# Designing a minibinder against a GDP-mannose pyrophosphatase

A tryptophan sits in the middle of a β-strand, flanked by valine and arginines, offering a partner both an aromatic surface and a backbone to pair with. This site belongs to a GDP-mannose pyrophosphatase from Planctomycetota, the target of our 74-residue minibinder.

Target sequence, possibly a single domain: MSLPHSEIVLQTRKFQIIRKELAGSPEPIRYVIRHPGAVAILPVLDDGRLVFVKNYRVSIDAELLEIPAGTREPGESAEQTAIRELEEETGYRARVWRQLCEFYTSPGITDEKMTLFLAQSLESGQPRPAPDERLEPCLLTFEEALTAVSKGVVRDAKSLVAILFYQNMMRQ

Starting binder: EEFEVEVELSDDGEFYTIHVDSPRGENVFVLREYLEELAEKGQSLRFDLLDADEEVELKLDPAGRVRARRRRRR

Co-folded model of the target and the binder:
């Protein structure tokens, strides 16, 4: 008798690779990435400018222009992660926060769920990026951000979601 | 016009989550120390709702509770 099961076949600091058996499937073995979850933050200054970071992404060997984001640590809520990641990556502390949406980043291969926050009433401080992060804060007006989307300068999913979601909110 | 909103203090005591009754339901969270700073100055926190044409004003009262008032923007 064969029972469905899952097992960890690789463990890294940020994710696991899980082997799953799907009873009754013609392709019973699947590999997926188990992820603890992540947050993304759209930080908006009082003058309406948006806070981005230039972020080197090892997975594509390129620098991207992105909104701040990070992976949840054990025992952290999404809110706690967002507060921590914003300050670490940009030096900003936000006083007012809102959740805009949640989405799966790539459900064909991972269960990574991203919670998108709007952060307002920003106060500046000093960034403290992790030793393995290369991040540079960059301010854009909303119009500059829209242009960057249309020209493919901003091209990661979470930043596209944030900019377009925020655009939709502002059309009232 | 004043009314109460549901408010929760986070487990680590760092922020308040405010559950605002709006057409889509809106959760806002605010750093505790920021509300305390405003309270020391006799001030309140104001912010606009995302899915309603309303402003919310939050105050930390003398008993240490967060109280809210909402009104239409302008």
């Amino acid at each position: 008798m064969s029972l469905p099961h899952s097992e960890i076949v690789l463990q890294t600091r940020k994710f696991q690779i899980i082997r799953k058996e799907l009873a009754g499937s013609p392709e019973p073995i699947r590999y997926v990435i188990r992820h603890p979850g992540a947050v993304a933050i759209l930080p908006v200054l009082d003058d309406g400018r948006l806070v981005f970071v230039k972020n080197y992404r090892v997975s594509i060997d390129a620098e991207l222009l992105e909104i701040p984001a990070g992976t949840r640590e054990p025992g952290e809520s999404a809110e706690q992660t967002a507060i921590r990641e914003l300050e670490e990556e940009t030096g900003y502390r936000a006083r007012v926060w809102r959740q805009l949406c949640e989405f799966y980043t790539s459900p064909g291969i991972t269960d990574e769920k991203m919670t998108l926050f709007l952060a307002q009433s920003l106060e500046s401080g000093q960034p403290r990026p992790a030793p393995d992060e290369r991040l540079e804060p960059c301010l854009l007006t909303f119009e500059e951000a829209l242009t960057a989307v249309s020209k493919g300068v901003v091209r990661d999913a979470k930043s596209l979601v944030a900019i377009l979601f925020y655009q939709n909110m502002m059309r009232q | 016009e004043e009314f109460e909103v549901e408010v929760e203090l986070s487990d680590d005591g760092e922020f308040y989550t405010i559950h605002v009754d709006s057409p889509r339901g809106e959760n806002v969270f605010v750093l505790r120390e920021y509300l305390e700073e405003l309270a020391e100055k006799g001030q309140s926190l104001r912010f606009d709702l995302l899915d309603a044409d309303e402003e919310v004003e939050l105050k930390l009262d003398p008993a240490g509770r967060v109280r809210a008032r909402r009104r239409r923007r302008r």

All structures and binding outcomes here are computed predictions, not measurements.

In the starting model, the binder's third strand pairs with the target's tryptophan, W97. Binder F29 lies against that ring and target E79, I83 and F117, while binder L45, F47 and L50 cover target V96, R98 and M169. Throughout, residues numbered 79 or higher are the target's, and lower numbers are the binder's. Each candidate is built on the current lead, at first the starting binder.

## L31->S + L50->Y

Judged against the starting binder, L31->S + L50->Y confers improved predicted binding. On strand 3, L31 only grazes the target, whereas S31 rests against R95 and pairs with its backbone. Loop residue 50 gives up R98 but keeps M169, and tyrosine's polar tip allows a hydrogen bond to N168.

The binder also shifts: N27 pairs with Q99, Y34 reaches V96, F15 moves from E79 to W97, and D12 loses its hydrogen bond to Q80. Either substitution could be responsible. This candidate becomes the current lead.

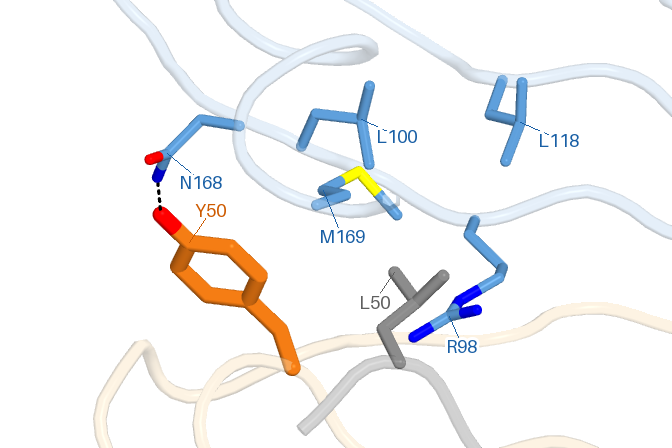
L50->Y near target R98, L100, N168 and M169, with the old side chain gray, the new one orange and target residues blue. Only one of the repeated predictions is pictured each time, with dashes for its possible hydrogen bonds; only those that persist from model to model count as bonds in the text.

## F15->W + V66->I

After F15->W + V66->I, the binder is predicted to hold the target about as tightly as the current lead does. On strand 2, tryptophan's larger ring adds R95 to the I83 and W97 contacts of phenylalanine. Position 66, on strand 6, stays out of contact, while R73 gains a hydrogen bond to the Q172 backbone. These additions bring no clear benefit, and neither substitution is kept.

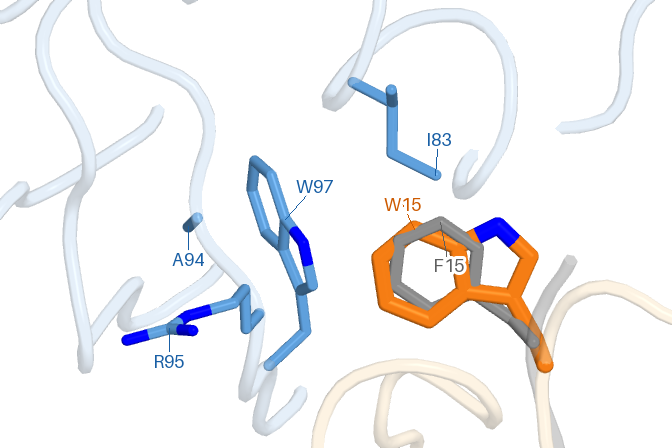
F15->W beside target I83, A94, R95 and W97.

## E1->M + F15->W + V28->F

It seems that E1->M + F15->W + V28->F is favorable to modelled binding. W15 again spans I83, R95 and W97. On strand 3, F28 replaces valine against R98, where a ring can plausibly cover more of the arginine's side chain. Neither residue at the N-terminus makes steady contact. F28 is an appealing explanation, but its contribution is not isolated. All three substitutions carry forward.

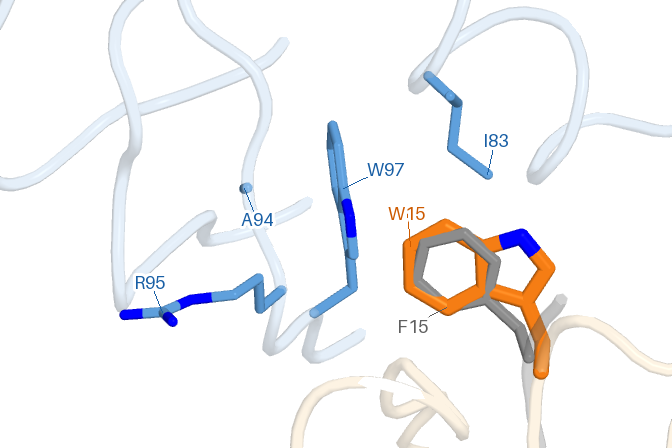
F15->W with target I83, A94, R95 and W97.

## F29->V + L45->Q

Incorporating F29->V + L45->Q is expected to reduce affinity. V29 preserves the backbone pairing with W97 but loses the ring's packing against E79, I83, W97 and F117. On strand 4, polar Q45 only brushes V96, which leucine covered. Both changes remove nonpolar contact, the likely cost, and the current lead stands.

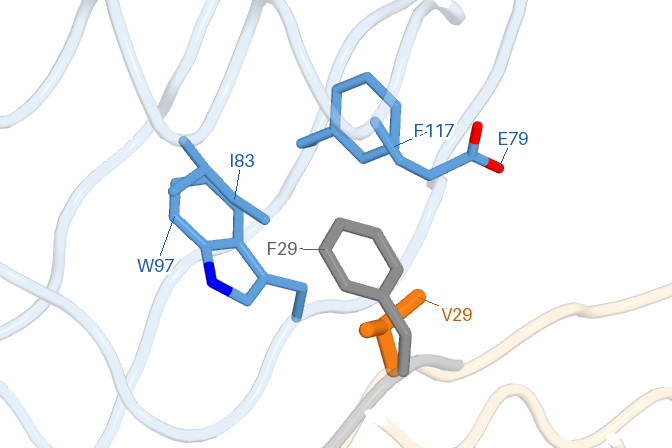
F29->V among target E79, I83, W97 and F117.

## W15->M + F28->L

Judged against the current lead, W15->M + F28->L confers greatly diminished predicted binding. Flexible M15 scarcely reaches the I83, R95 and W97 surface that tryptophan covers. L28 still meets R98, but neighboring N27 loses its pairing with Q99. Broad, rigid rings may be what seats these strands against the target. The pair is dropped.

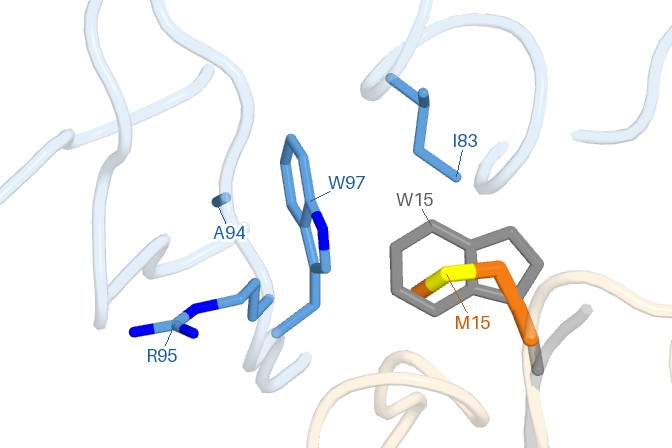
W15->M beside target I83, A94, R95 and W97.

## F29->Y + L45->W

After F29->Y + L45->W, the modelled binder holds on more loosely than the current lead. Y29 retains E79 and W97, including the backbone pairing, but loses I83 and F117. Its hydroxyl may fit poorly in that nonpolar recess. W45 contacts V96 as leucine does, and Y50 gains F165, yet the pair is not worth keeping.

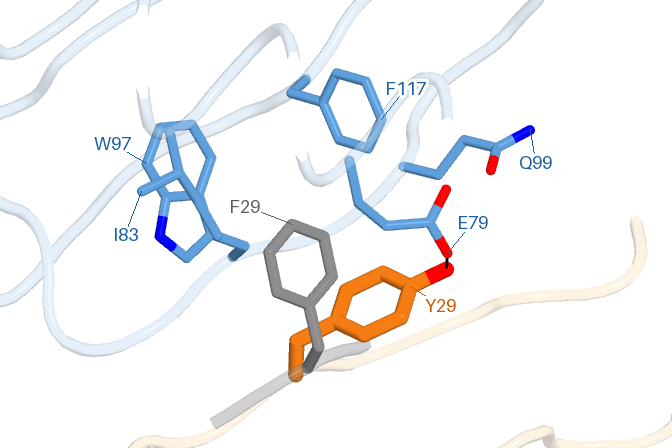
F29->Y with target E79, I83, W97, Q99 and F117.

## F28->L + F29->K

It seems that F28->L + F29->K is unfavorable to predicted binding. K29 keeps the backbone pairing and forms a salt bridge with E79, which apparently cannot replace the ring's packing. L28 touches V96 as well as R98, but the N27–Q99 pairing disappears again. That loss accompanies both L28 candidates, hinting that F28 steadies the strand. The current lead remains.

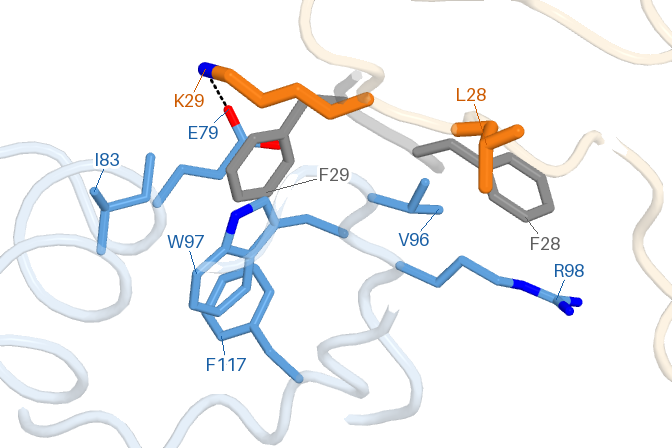
F29->K and F28->L near target E79, I83, V96, W97, R98 and F117.

## W15->V + F47->V

Incorporating W15->V + F47->V is predicted to reduce affinity sharply. In the current lead, W15 covers I83, R95 and W97, while F47 on strand 4 meets V96. Valines probably leave too much of this surface bare, but the candidate has no reliable bound arrangement to inspect. It is discarded.

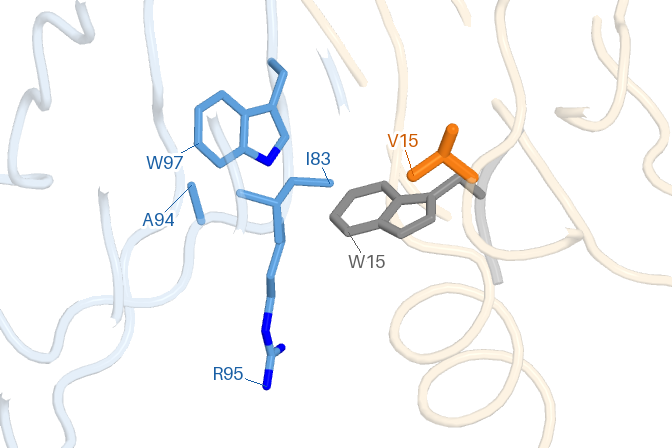
W15->V with target I83, A94, R95 and W97.

## F29->N + Y34->L + E37->F

Judged against the current lead, F29->N + Y34->L + E37->F confers much weaker predicted binding. Besides the ring at 29, it removes two features of helix 1: the Y34 ring against R95, V96 and S121, and the E37 salt bridge to R95. The model cannot place this binder with confidence, so the separate costs are unknown. None of the substitutions is kept.

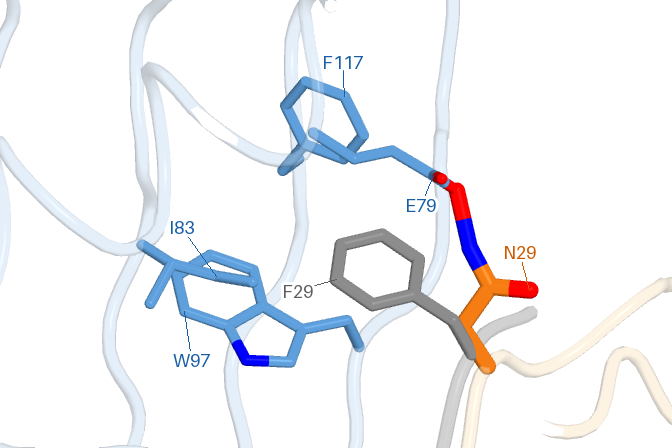
F29->N with target E79, I83, W97 and F117.

## F29->Q + V30->F

After F29->Q + V30->F, the predicted hold is far looser than the current lead's. Again no dependable pose emerges. Polar glutamine is probably a poor match for the recess F29 fills, and a bulky ring at 30, where valine just skims R95 and V96, could crowd the paired strands. The current lead is unchanged.

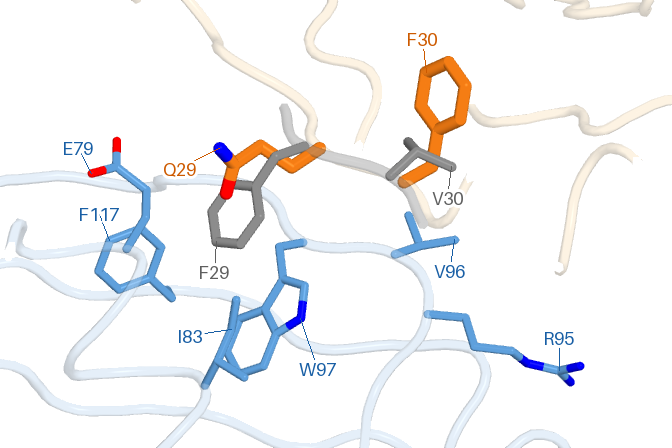
F29->Q and V30->F near target E79, I83, R95, V96, W97 and F117.

## D48->P + E54->F

It seems that D48->P + E54->F is favorable to computed binding. Position 48 on strand 4 hydrogen-bonds to R98 through its backbone both before and after, something proline can still do with its carbonyl. Position 54 on strand 5 has no steady contact in either form. The contacts do not explain the gain, though proline may stiffen a useful conformation. Both substitutions join the current lead.

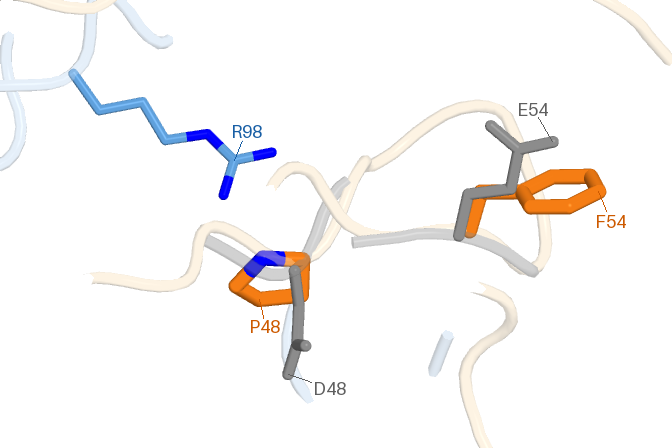
D48->P beside target R98.

## F47->L

Incorporating F47->L is predicted to boost affinity. Leucine makes only slight contact with V96, where phenylalanine sat firmly, but V30 now settles against that target residue. The smaller side chain may let the central strand approach more closely. This gain belongs to a single substitution, which carries forward.

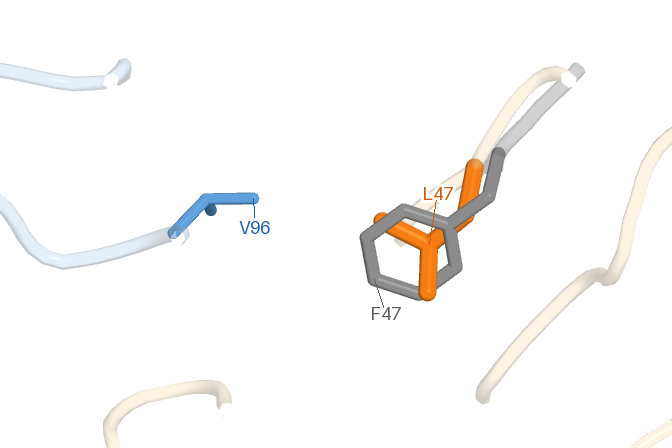
F47->L beside target V96.

## F28->W + P48->D

Judged against the current lead, F28->W + P48->D confers diminished predicted binding. W28 adds V96 to its R98 contact, and D48 keeps the backbone bond to R98. However, Y50 loses both its F165 contact and its hydrogen bond to N168. Either the larger ring or the loss of proline could displace that loop. F28 and P48 stay.

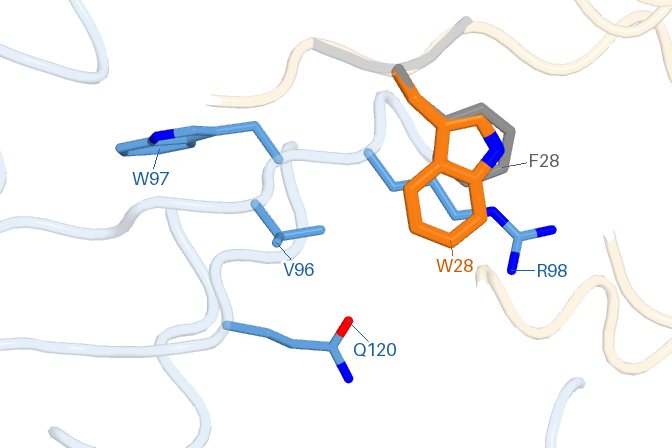
F28->W near target V96, W97, R98 and Q120.

## R24->Q + E26->I

After R24->Q + E26->I, the binder is expected to hold on more loosely than the current lead. Loop position 24 has no steady contact with either side chain. On strand 3, I26 can lie against R98 but cannot pair with its charge as E26 does. Y50 also loses F165. The missing salt bridge is the likeliest cause, and the candidate is set aside.

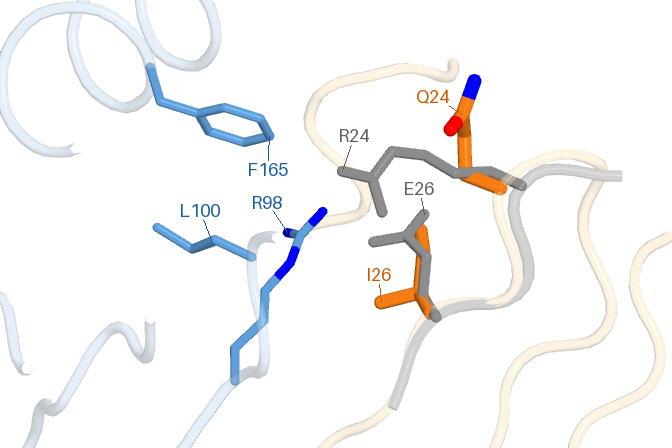
E26->I and R24->Q near target R98, L100 and F165.

## V66->L + R70->V

It seems that V66->L + R70->V is favorable to predicted binding. Both positions lie on strand 6, without steady target contact before or after. Elsewhere, L47 takes over from L45 against V96. Any benefit is presumably indirect, perhaps through the packing of the binder's own sheet. This candidate becomes the current lead.

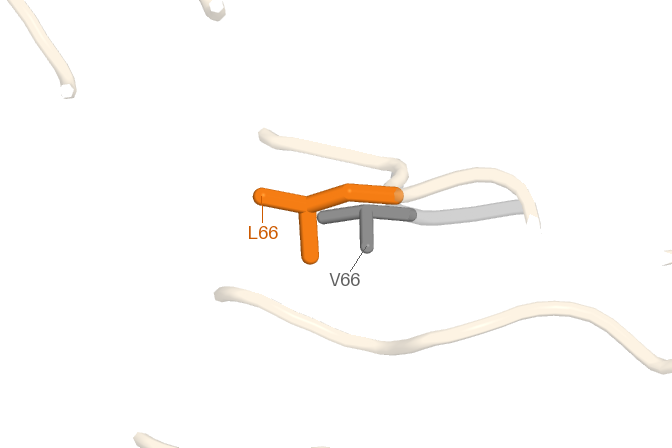
V66->L, with no target residue close enough to be drawn.

## R24->Q

Incorporating R24->Q alone is expected to leave affinity about the same. In this lead, R24 hydrogen-bonds to the L100 backbone, and glutamine loses that contact at no evident cost. This supports blaming E26->I for the earlier pair's decline, although the lead has since changed. R24 stays.

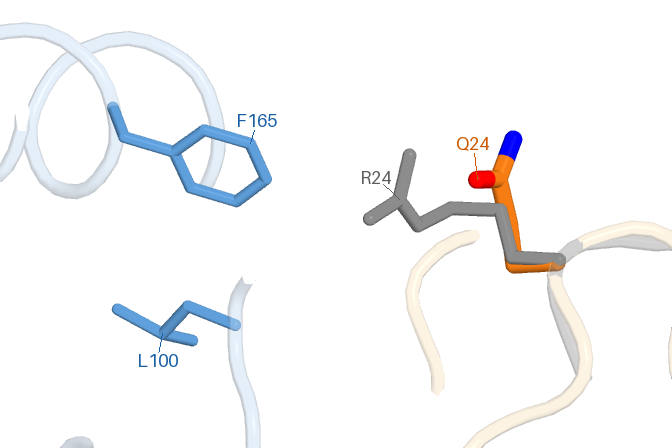
R24->Q near target L100 and F165.

## L49->A + Y50->Q

Judged against the current lead, L49->A + Y50->Q confers diminished modelled binding. Loop position 49 only skims R98 either way. Q50 keeps F165 and M169 but loses Q172, and trades the N168 hydrogen bond for one to the Q99 backbone. L47 also slips off V96. Tyrosine's ring probably suits this helical surface better, though removing leucine may loosen the loop too. Neither change is kept.

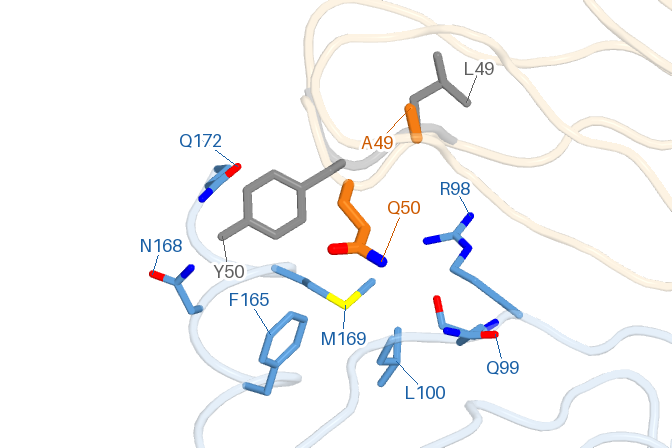
Y50->Q and L49->A near target R98, Q99, L100, F165, N168, M169 and Q172.

## R24->M + S31->F

After R24->M + S31->F, the predicted hold is about as tight as the current lead's. M24 loses the L100 hydrogen bond and merely grazes F165. F31 keeps serine's interactions with R95 and adds I83 and W97, but W15 leaves R95 and W97 and picks up Q80. The two rings appear to compete for the same surface, and the current lead stands.

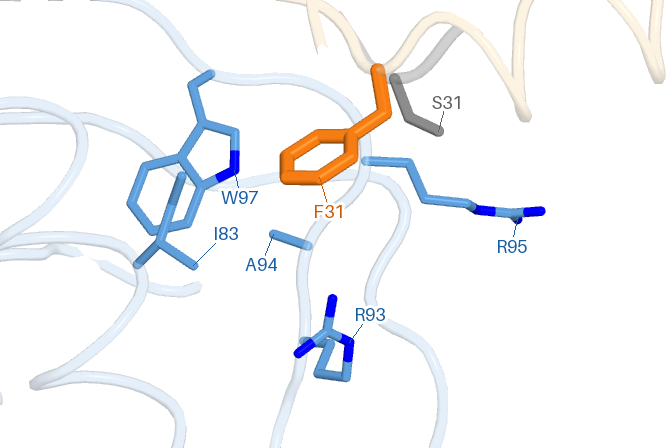
S31->F with target I83, R93, A94, R95 and W97.

## What this target wants from a binder

The best design overall is the lead that emerged from V66->L + R70->V. It also carries E1->M, F15->W, V28->F, L31->S, F47->L, D48->P, L50->Y and E54->F. Its interface is modelled with confidence, and its predicted binding is far better than the starting binder's.

Final binder: MEFEVEVELSDDGEWYTIHVDSPRGENFFVSREYLEELAEKGQSLRLPLYDADFEVELKLDPAGRLRARVRRRR

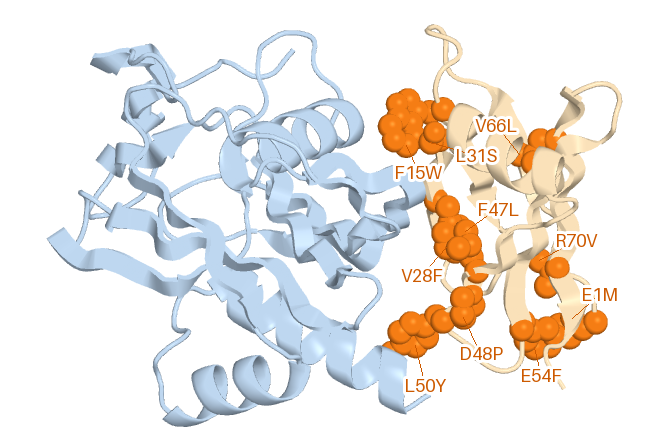
The whole final complex, with the target pale blue, the binder pale orange and side chains that differ from the start as orange spheres.

The predictions favor a paired strand surrounded by aromatic side chains. Binder N27, F29 and S31 pair with the backbones of target Q99, W97 and R95. Phenylalanine at 29 fills the recess by I83 and F117, and every candidate replacing it fares worse, though always with other substitutions present. A broad ring is favored at 15 over W97, phenylalanine at 28 against R98, and tyrosine at 50 against F165, N168 and M169.

Around this core, the favored design offers acidic E26 and E37 to target R98 and R95, with Y34 also resting on R95 and the P48 backbone bonding to R98. Near V96, valine at 30 and leucine at 47 suit the modelled fit, while position 24 appears tolerant.

The predictions argue against small or polar residues at 29, shrinking the ring at 15, and removing the charge at 26. They also give no reason to add bulk that merely displaces another side chain from the target.